The binder covers a surface of a Nudix hydrolase domain-containing protein where several strands, their connecting loops and a short helical stretch come together. Aromatic rings lie among charged side chains there, offering both nonpolar packing and salt bridges to a helical minibinder of 90 residues.

Target sequence: MTVKLLLLDQDDRVLLIRSADPASGTQCWYPVGGGVETGESLQQAASREAHEETGLSTLPVGSPVWTRDHTYRYDGRTVEVHEDWLLHRVGHFEPRPAALSDFEARTISGFRWWRADDLSRTTDTVFPPRLGELLSALLRHGLPQAPVDITEPAPS

Starting binder sequence: MSLKELLKKIRKEFEEIKKEMFEIFLKQGDADGFRILVPYSYLFQEIEKMDPKEAGKLLVEYFDKNPNAKFIIDYPKFKKLLEEIREEVK

All structures and effects on binding described here are computed, and none comes from a laboratory measurement.

The binder's first helix reaches target Asp21, Tyr72, Tyr74 and Phe127. Its second helix lies against the target segment from Ser19 to Tyr30 and the helix bearing Phe103, Arg106 and Thr107, while its fourth meets target Tyr74 and Arg77. Each mutant is made from the baseline, meaning the best design so far, and is compared with it.

The binder is first altered by F34S, at a second-helix phenylalanine that rests against target Ser19, Thr26, Gln27 and Cys28. Its predicted grip is greatly loosened, and the change is dropped. Serine only grazes target Ser19 and Cys28. A small polar group probably leaves bare the stretch of strand that the broad ring covers.

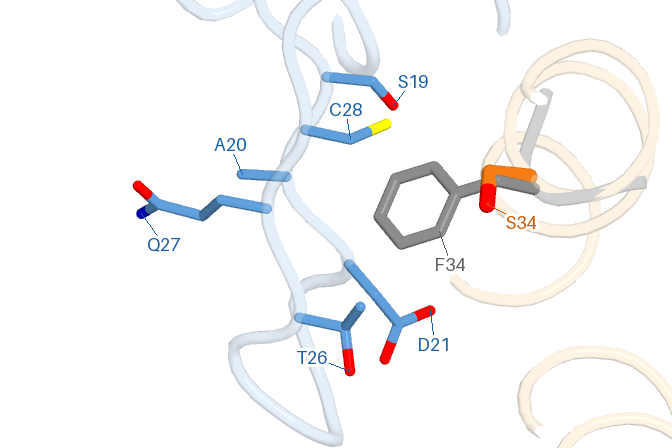
F34S, with the old side chain in gray, the new one in orange, and target residues including Ser19, Thr26, Gln27 and Cys28 in blue. Each close-up shows one of several predicted models, with close polar atoms joined by dashes; some don't hold up in repeat predictions, and the text doesn't count them.

Lys18, on the binder's first helix, lies against target Asp21 and forms a salt bridge with it. Upon K18R, the complex is predicted to form about as readily, so lysine stays. Arginine keeps the salt bridge without the packing, which suggests that either positive group can serve this carboxylate.

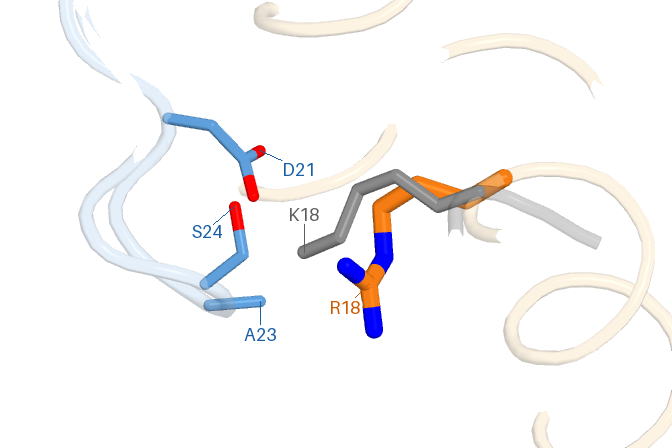
K18R beside target Asp21, Ala23 and Ser24.

F34Y adds a hydroxyl to the binder ring that covers target Ser19 and Thr26 through Cys28. In the model, this mutant looks like neither a better nor a worse binder than the baseline, and it is not kept. Tyrosine retains these partners and also reaches target Phe127. Set beside serine, it implies that the ring is what matters and that the hydroxyl is merely tolerated.

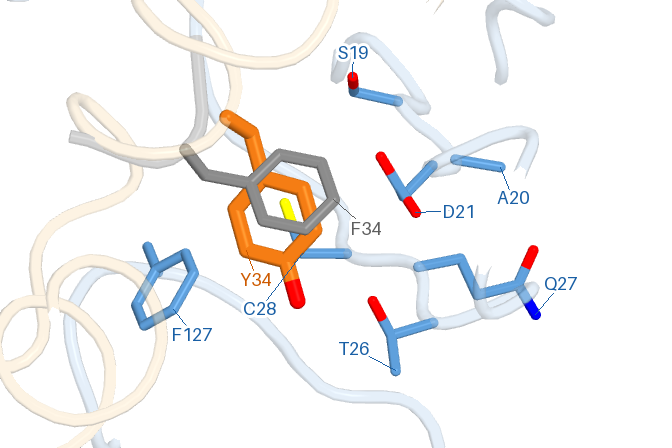
F34Y with target Ser19, Thr26, Gln27, Cys28 and Phe127.

D30N neutralizes a binder loop residue that touches target His70 and sits near the like charge of target Glu83. With it in place, the target is expected to be engaged about as well as by the baseline, which stands. Asparagine lies against target His70 and Tyr72 and removes the pairing of negative charges, so that repulsion probably costs little.

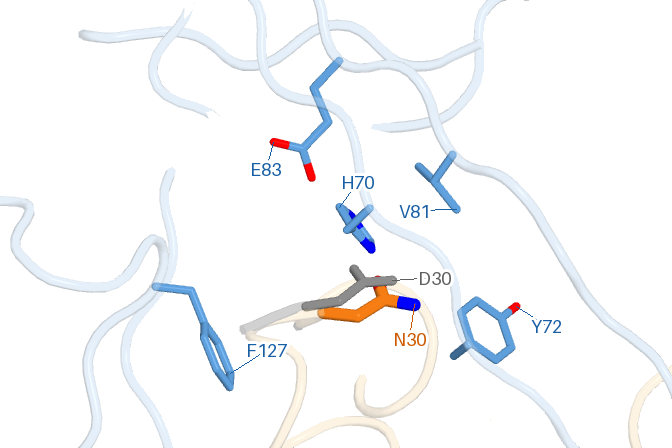
D30N among target His70, Tyr72 and Glu83.

V38R replaces a valine of the binder's second helix that nestles against target Asp21 and Thr107. The computed interface is far worse than that of the baseline, and valine remains. The mutant cannot be placed reliably on the target, so its contacts are unknown. A long, charged side chain plausibly fails to fit a site suited to a compact nonpolar one.

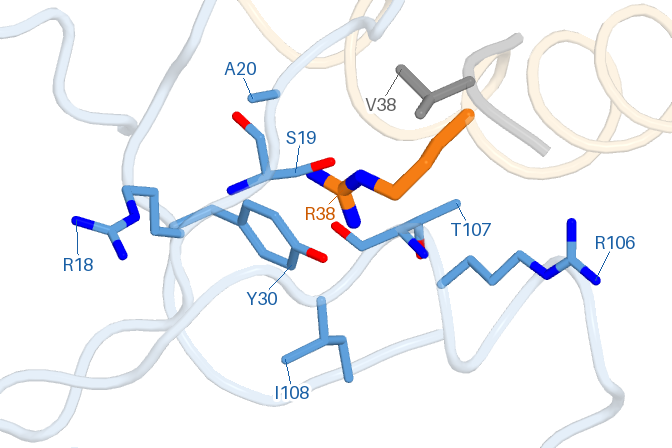
V38R laid onto the earlier design's pose, near target Ser19, Ala20, Tyr30, Arg106 and Thr107.

A31F enlarges the alanine at the start of the binder's second helix, whose methyl group meets target Tyr30 and Phe127. The modelled grip is loosened, and the change is set aside. Phenylalanine keeps both partners and adds target Lys4 and Pro31, so lost packing does not explain the result. The ring may crowd a place where the helix approaches the target closely.

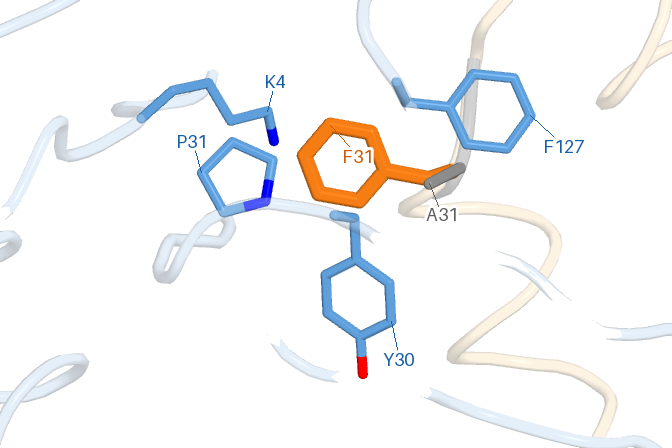
A31F with target Lys4, Tyr30, Pro31 and Phe127.

Farther along that helix, binder Tyr42 touches target Pro22, Phe103 and Arg106. Upon Y42K, the complex is predicted to form less readily, and tyrosine is retained. Lysine still meets Pro22 and Arg106, and hydrogen bonds to the latter's backbone, but it misses Phe103. Nearby, binder Val38 loses target Thr107 and binder Ser41 loses its packing against Pro22, although other contacts appear. A flexible chain seems a poor substitute for the shape of the tyrosine ring.

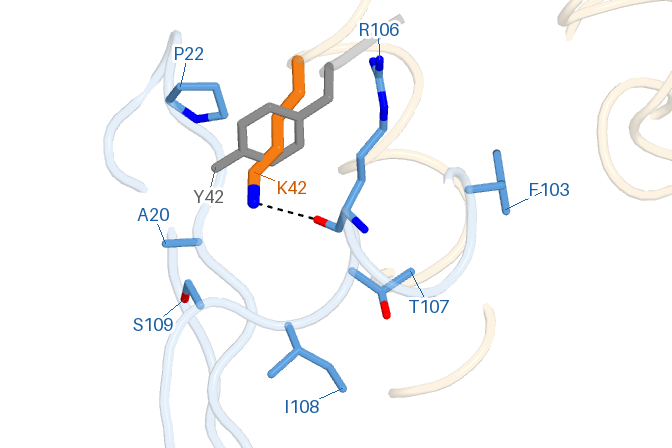
Y42K with target Pro22, Phe103, Arg106 and Thr107.

L43I moves the branch point of a second-helix side chain that leans on target Phe103. The mutant looks like a better binder in the prediction and becomes the baseline. Isoleucine touches the same ring, while its neighbours rearrange: binder Tyr40 gains Phe103 as binder Tyr42 and Glu46 lose it, binder Arg35 gains target Thr107, and binder Val38 trades Thr107 for target Ala20. The benefit may come from a subtly different seating of the helix, though no single contact accounts for it.

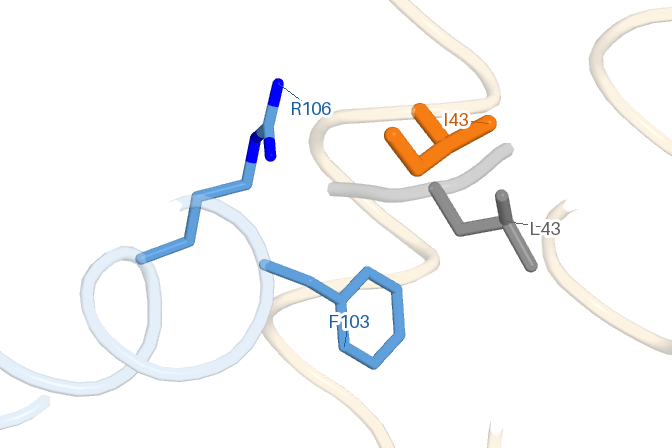
L43I beside target Phe103 and Arg106.

E15M, made on the design carrying Ile43, replaces a first-helix glutamate that only brushes target Ala23. With methionine in place, the target is predicted to be engaged far worse than by the baseline, so glutamate stays. Methionine finds no consistent partner on the target, and binder Leu26 loses target Phe127. These contacts do not explain so large an effect, which may arise indirectly through the binder's charge or conformation.

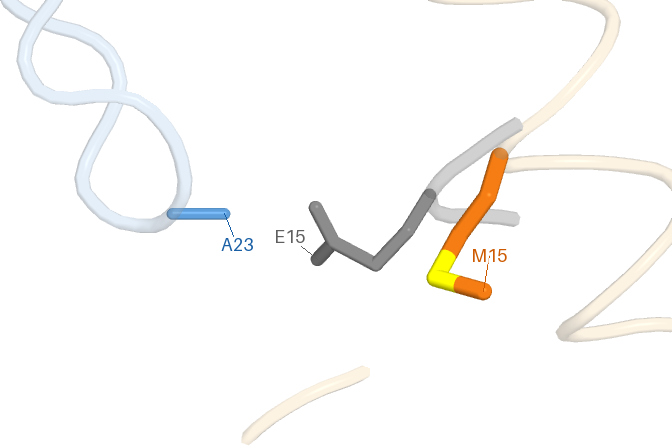
E15M near target Ala23.

Y42W enlarges the binder ring that, in this baseline, rests on target Pro22 and Arg106. The modelled interface is worse, and the change is not carried forward. Tryptophan keeps both partners, while binder Asp30 switches its hydrogen bond from target His70 to Tyr72 and binder Ile24 gains target Tyr74. The cause is unclear, but with lysine also faring worse, the site appears to prefer the particular size and shape of tyrosine.

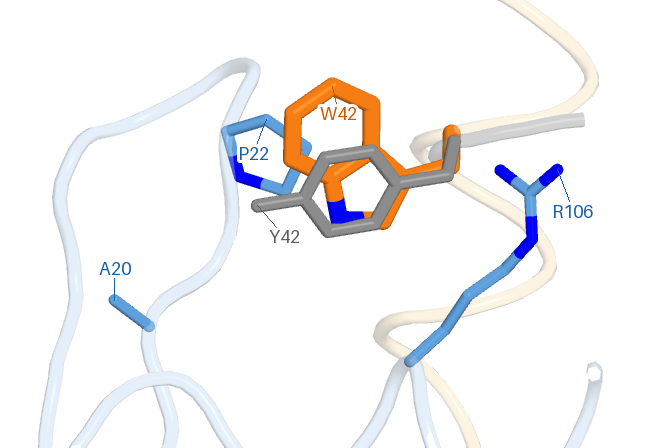
Y42W with target Ala20, Pro22 and Arg106.

The binder's fourth helix is altered by F71I, where phenylalanine lies against target Tyr74 and hydrogen bonds to it through the binder backbone. The predicted grip stays about as it was, and the baseline is unchanged. Isoleucine preserves the packing without the hydrogen bond, suggesting that a nonpolar surface is enough here.

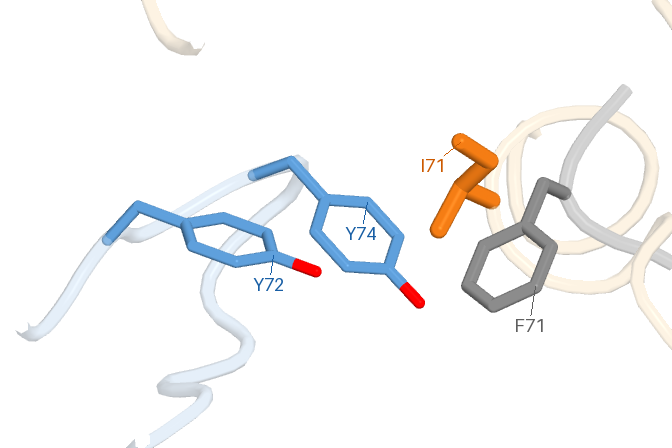
F71I beside target Tyr72 and Tyr74.

Pro39, within the binder's second helix, contacts target Phe103 and Arg106 in the baseline. Upon P39M, the complex is predicted to form more readily, and Met39 joins Ile43 in a new baseline. Methionine extends across target Phe103, Glu104 and Thr107. Among other shifts, binder Arg35 gains a hydrogen bond to Thr107 and gives up one to the backbone of target Gly33. The longer nonpolar chain probably covers the target helix more fully, and removing proline may also relax the binder helix by restoring a backbone amide hydrogen.

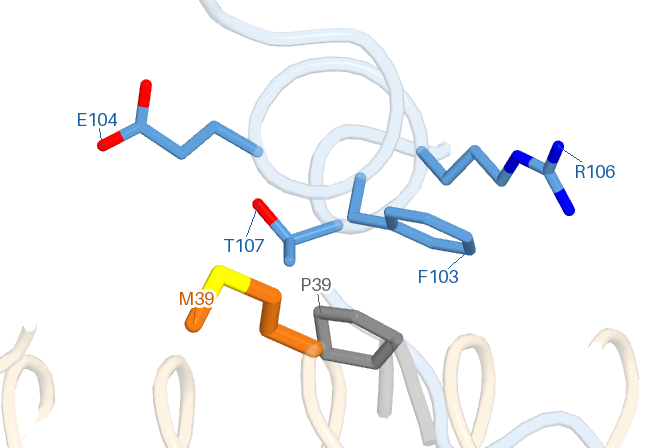
P39M with target Phe103, Glu104, Arg106 and Thr107.

Y75M replaces a binder loop tyrosine that touches target Tyr74 and Asp75. As modelled, the mutant looks like neither a better nor a worse binder, and tyrosine stays. Methionine holds on to target Tyr74, and binder Pro76 takes up contact with target Asp75, though binder Asp74 loses its hold on target Tyr74. This patch seems able to exchange contacts at little cost.

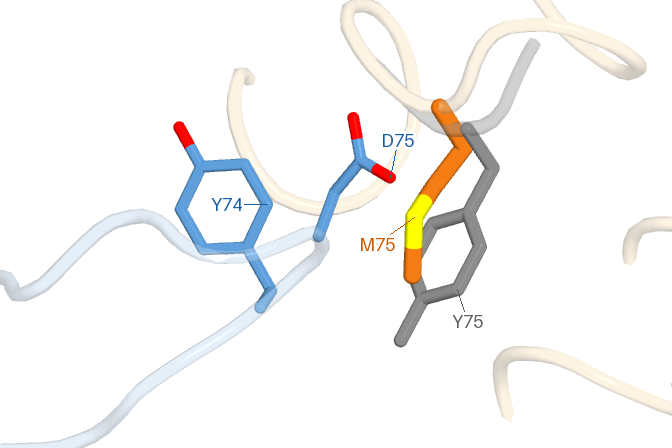
Y75M beside target Tyr74 and Asp75.

L26F puts a ring on the binder's first helix where leucine meets target Phe127. With it in place, the target is expected to be engaged about as well as by the baseline, which keeps leucine. Phenylalanine reaches target Thr26 and Thr125 as well as Phe127, but the added contacts may be too superficial to matter.

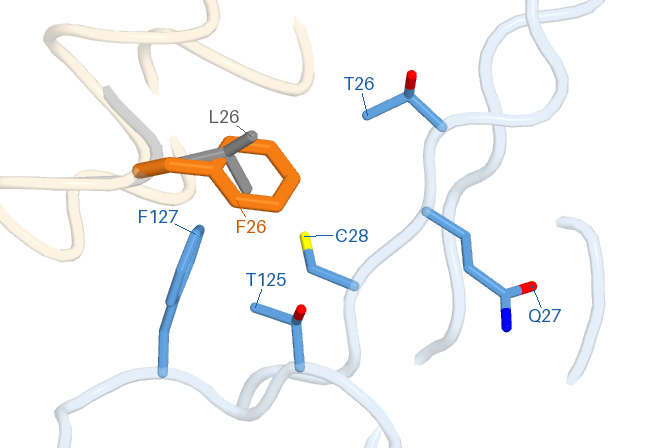
L26F among target Thr26, Thr125 and Phe127.

R35Q removes the charge from a second-helix arginine that forms a salt bridge with target Glu53, hydrogen bonds to target Thr107, and lies against both and target Ile108. The computed interface is about equal to that of the baseline, so arginine remains. Glutamine hydrogen bonds to target Tyr30 and Thr107, and these neutral bonds may make up for the lost ion pair.

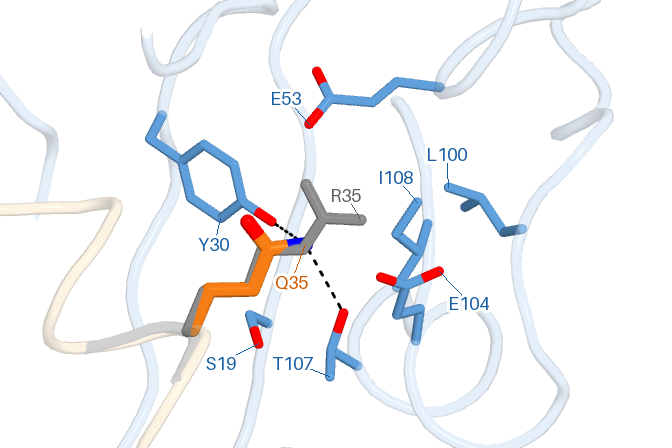
R35Q with target Tyr30, Glu53, Thr107 and Ile108.

The binder's first helix is altered by I24Y, at an isoleucine resting on target Tyr72. Its predicted grip is essentially unchanged, and the change is left behind. Tyrosine keeps that contact and adds target Arg73, while some packing is lost elsewhere, including that of binder Lys18 against target Asp21. Gains and losses may roughly cancel.

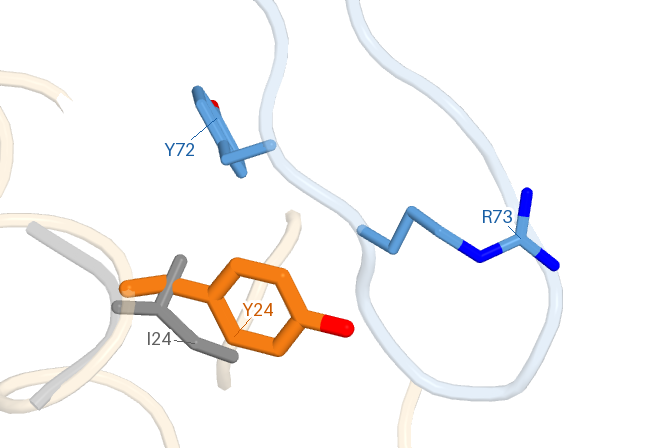
I24Y beside target Tyr72 and Arg73.

Binder Val38 now sits against target Ala20, Asp21 and Thr107. Upon V38E, the complex is predicted to form less readily, and valine is kept. Glutamate hydrogen bonds to target Ser19 and touches Ala20 and Asp21, but leaves Thr107, while binder Phe34 loses target Ser19 and Gln27. A carboxylate near Asp21 is probably unwelcome and may displace the neighbouring ring. Since arginine also fares badly, the site seems to resist longer side chains of either charge.

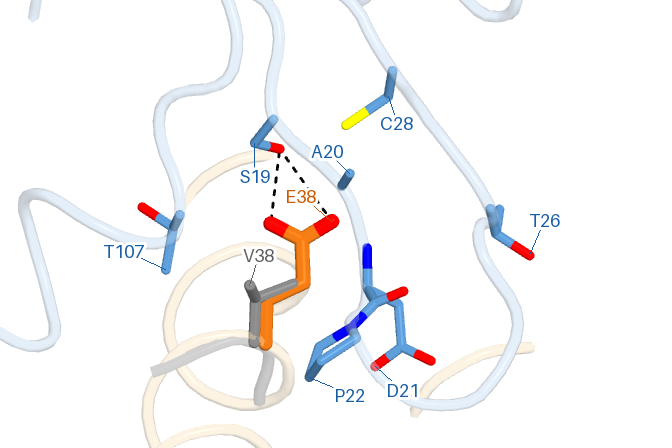
V38E with target Ser19, Ala20, Asp21 and Thr107.

Q28R changes the end of the binder's first helix, where glutamine touches target His70 and Thr71 and its backbone hydrogen bonds to target Arg68. In the prediction, the mutant looks no better and no worse than the baseline, and it is not adopted. Arginine keeps the Arg68 bond and the His70 contact, and hydrogen bonds to the backbone of Thr71. An anchor made by the main chain may explain this tolerance.

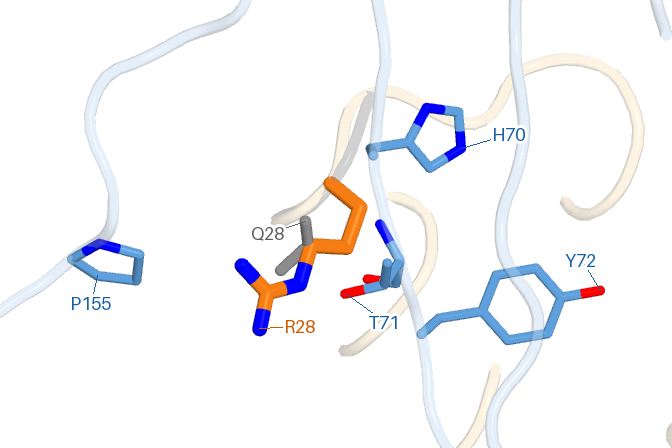
Q28R with target His70, Thr71 and Tyr72.

The best design overall carries L43I and P39M. It is predicted to bind far better than the starting design, and its interface is modelled with confidence.

Final binder sequence: MSLKELLKKIRKEFEEIKKEMFEIFLKQGDADGFRILVMYSYIFQEIEKMDPKEAGKLLVEYFDKNPNAKFIIDYPKFKKLLEEIREEVK

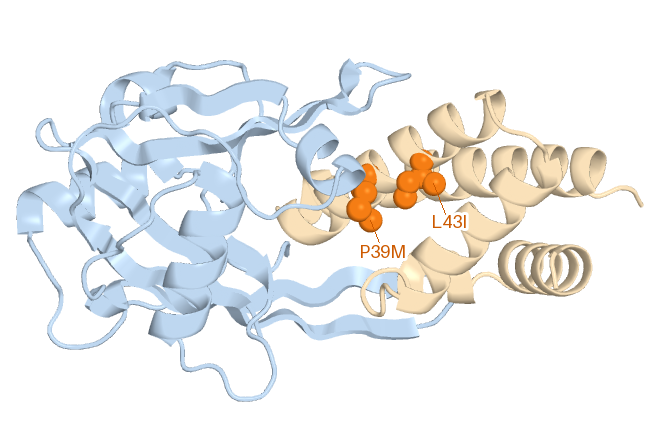
The whole final complex, with the target in pale blue, the binder in pale orange, and the side chains from P39M and L43I as orange spheres.

The predictions favor a binder whose second helix fits closely against the target's Ser19 to Tyr30 segment and its Phe103 to Thr107 helix. On the binder, that means a small residue at 31, a phenylalanine or tyrosine ring at 34, a compact nonpolar valine at 38, methionine at 39, tyrosine at 42 and isoleucine at 43. Around this core, the models accept either lysine or arginine at 18 opposite target Asp21, either arginine or glutamine at 35, and alternative side chains of nonpolar or aromatic character at 24, 26, 71 and 75, facing target Tyr72, Tyr74 and Phe127.

They disfavor shrinking binder position 34 to serine, putting a bulky ring at 31, placing a long charged chain at 38, and exchanging Tyr42 for lysine or tryptophan. They also favor keeping binder Glu15 over methionine, although it scarcely meets the target. Reaching additional target residues is not enough to improve predicted binding, and the gains come from reshaping the nonpolar side chains that face target Phe103.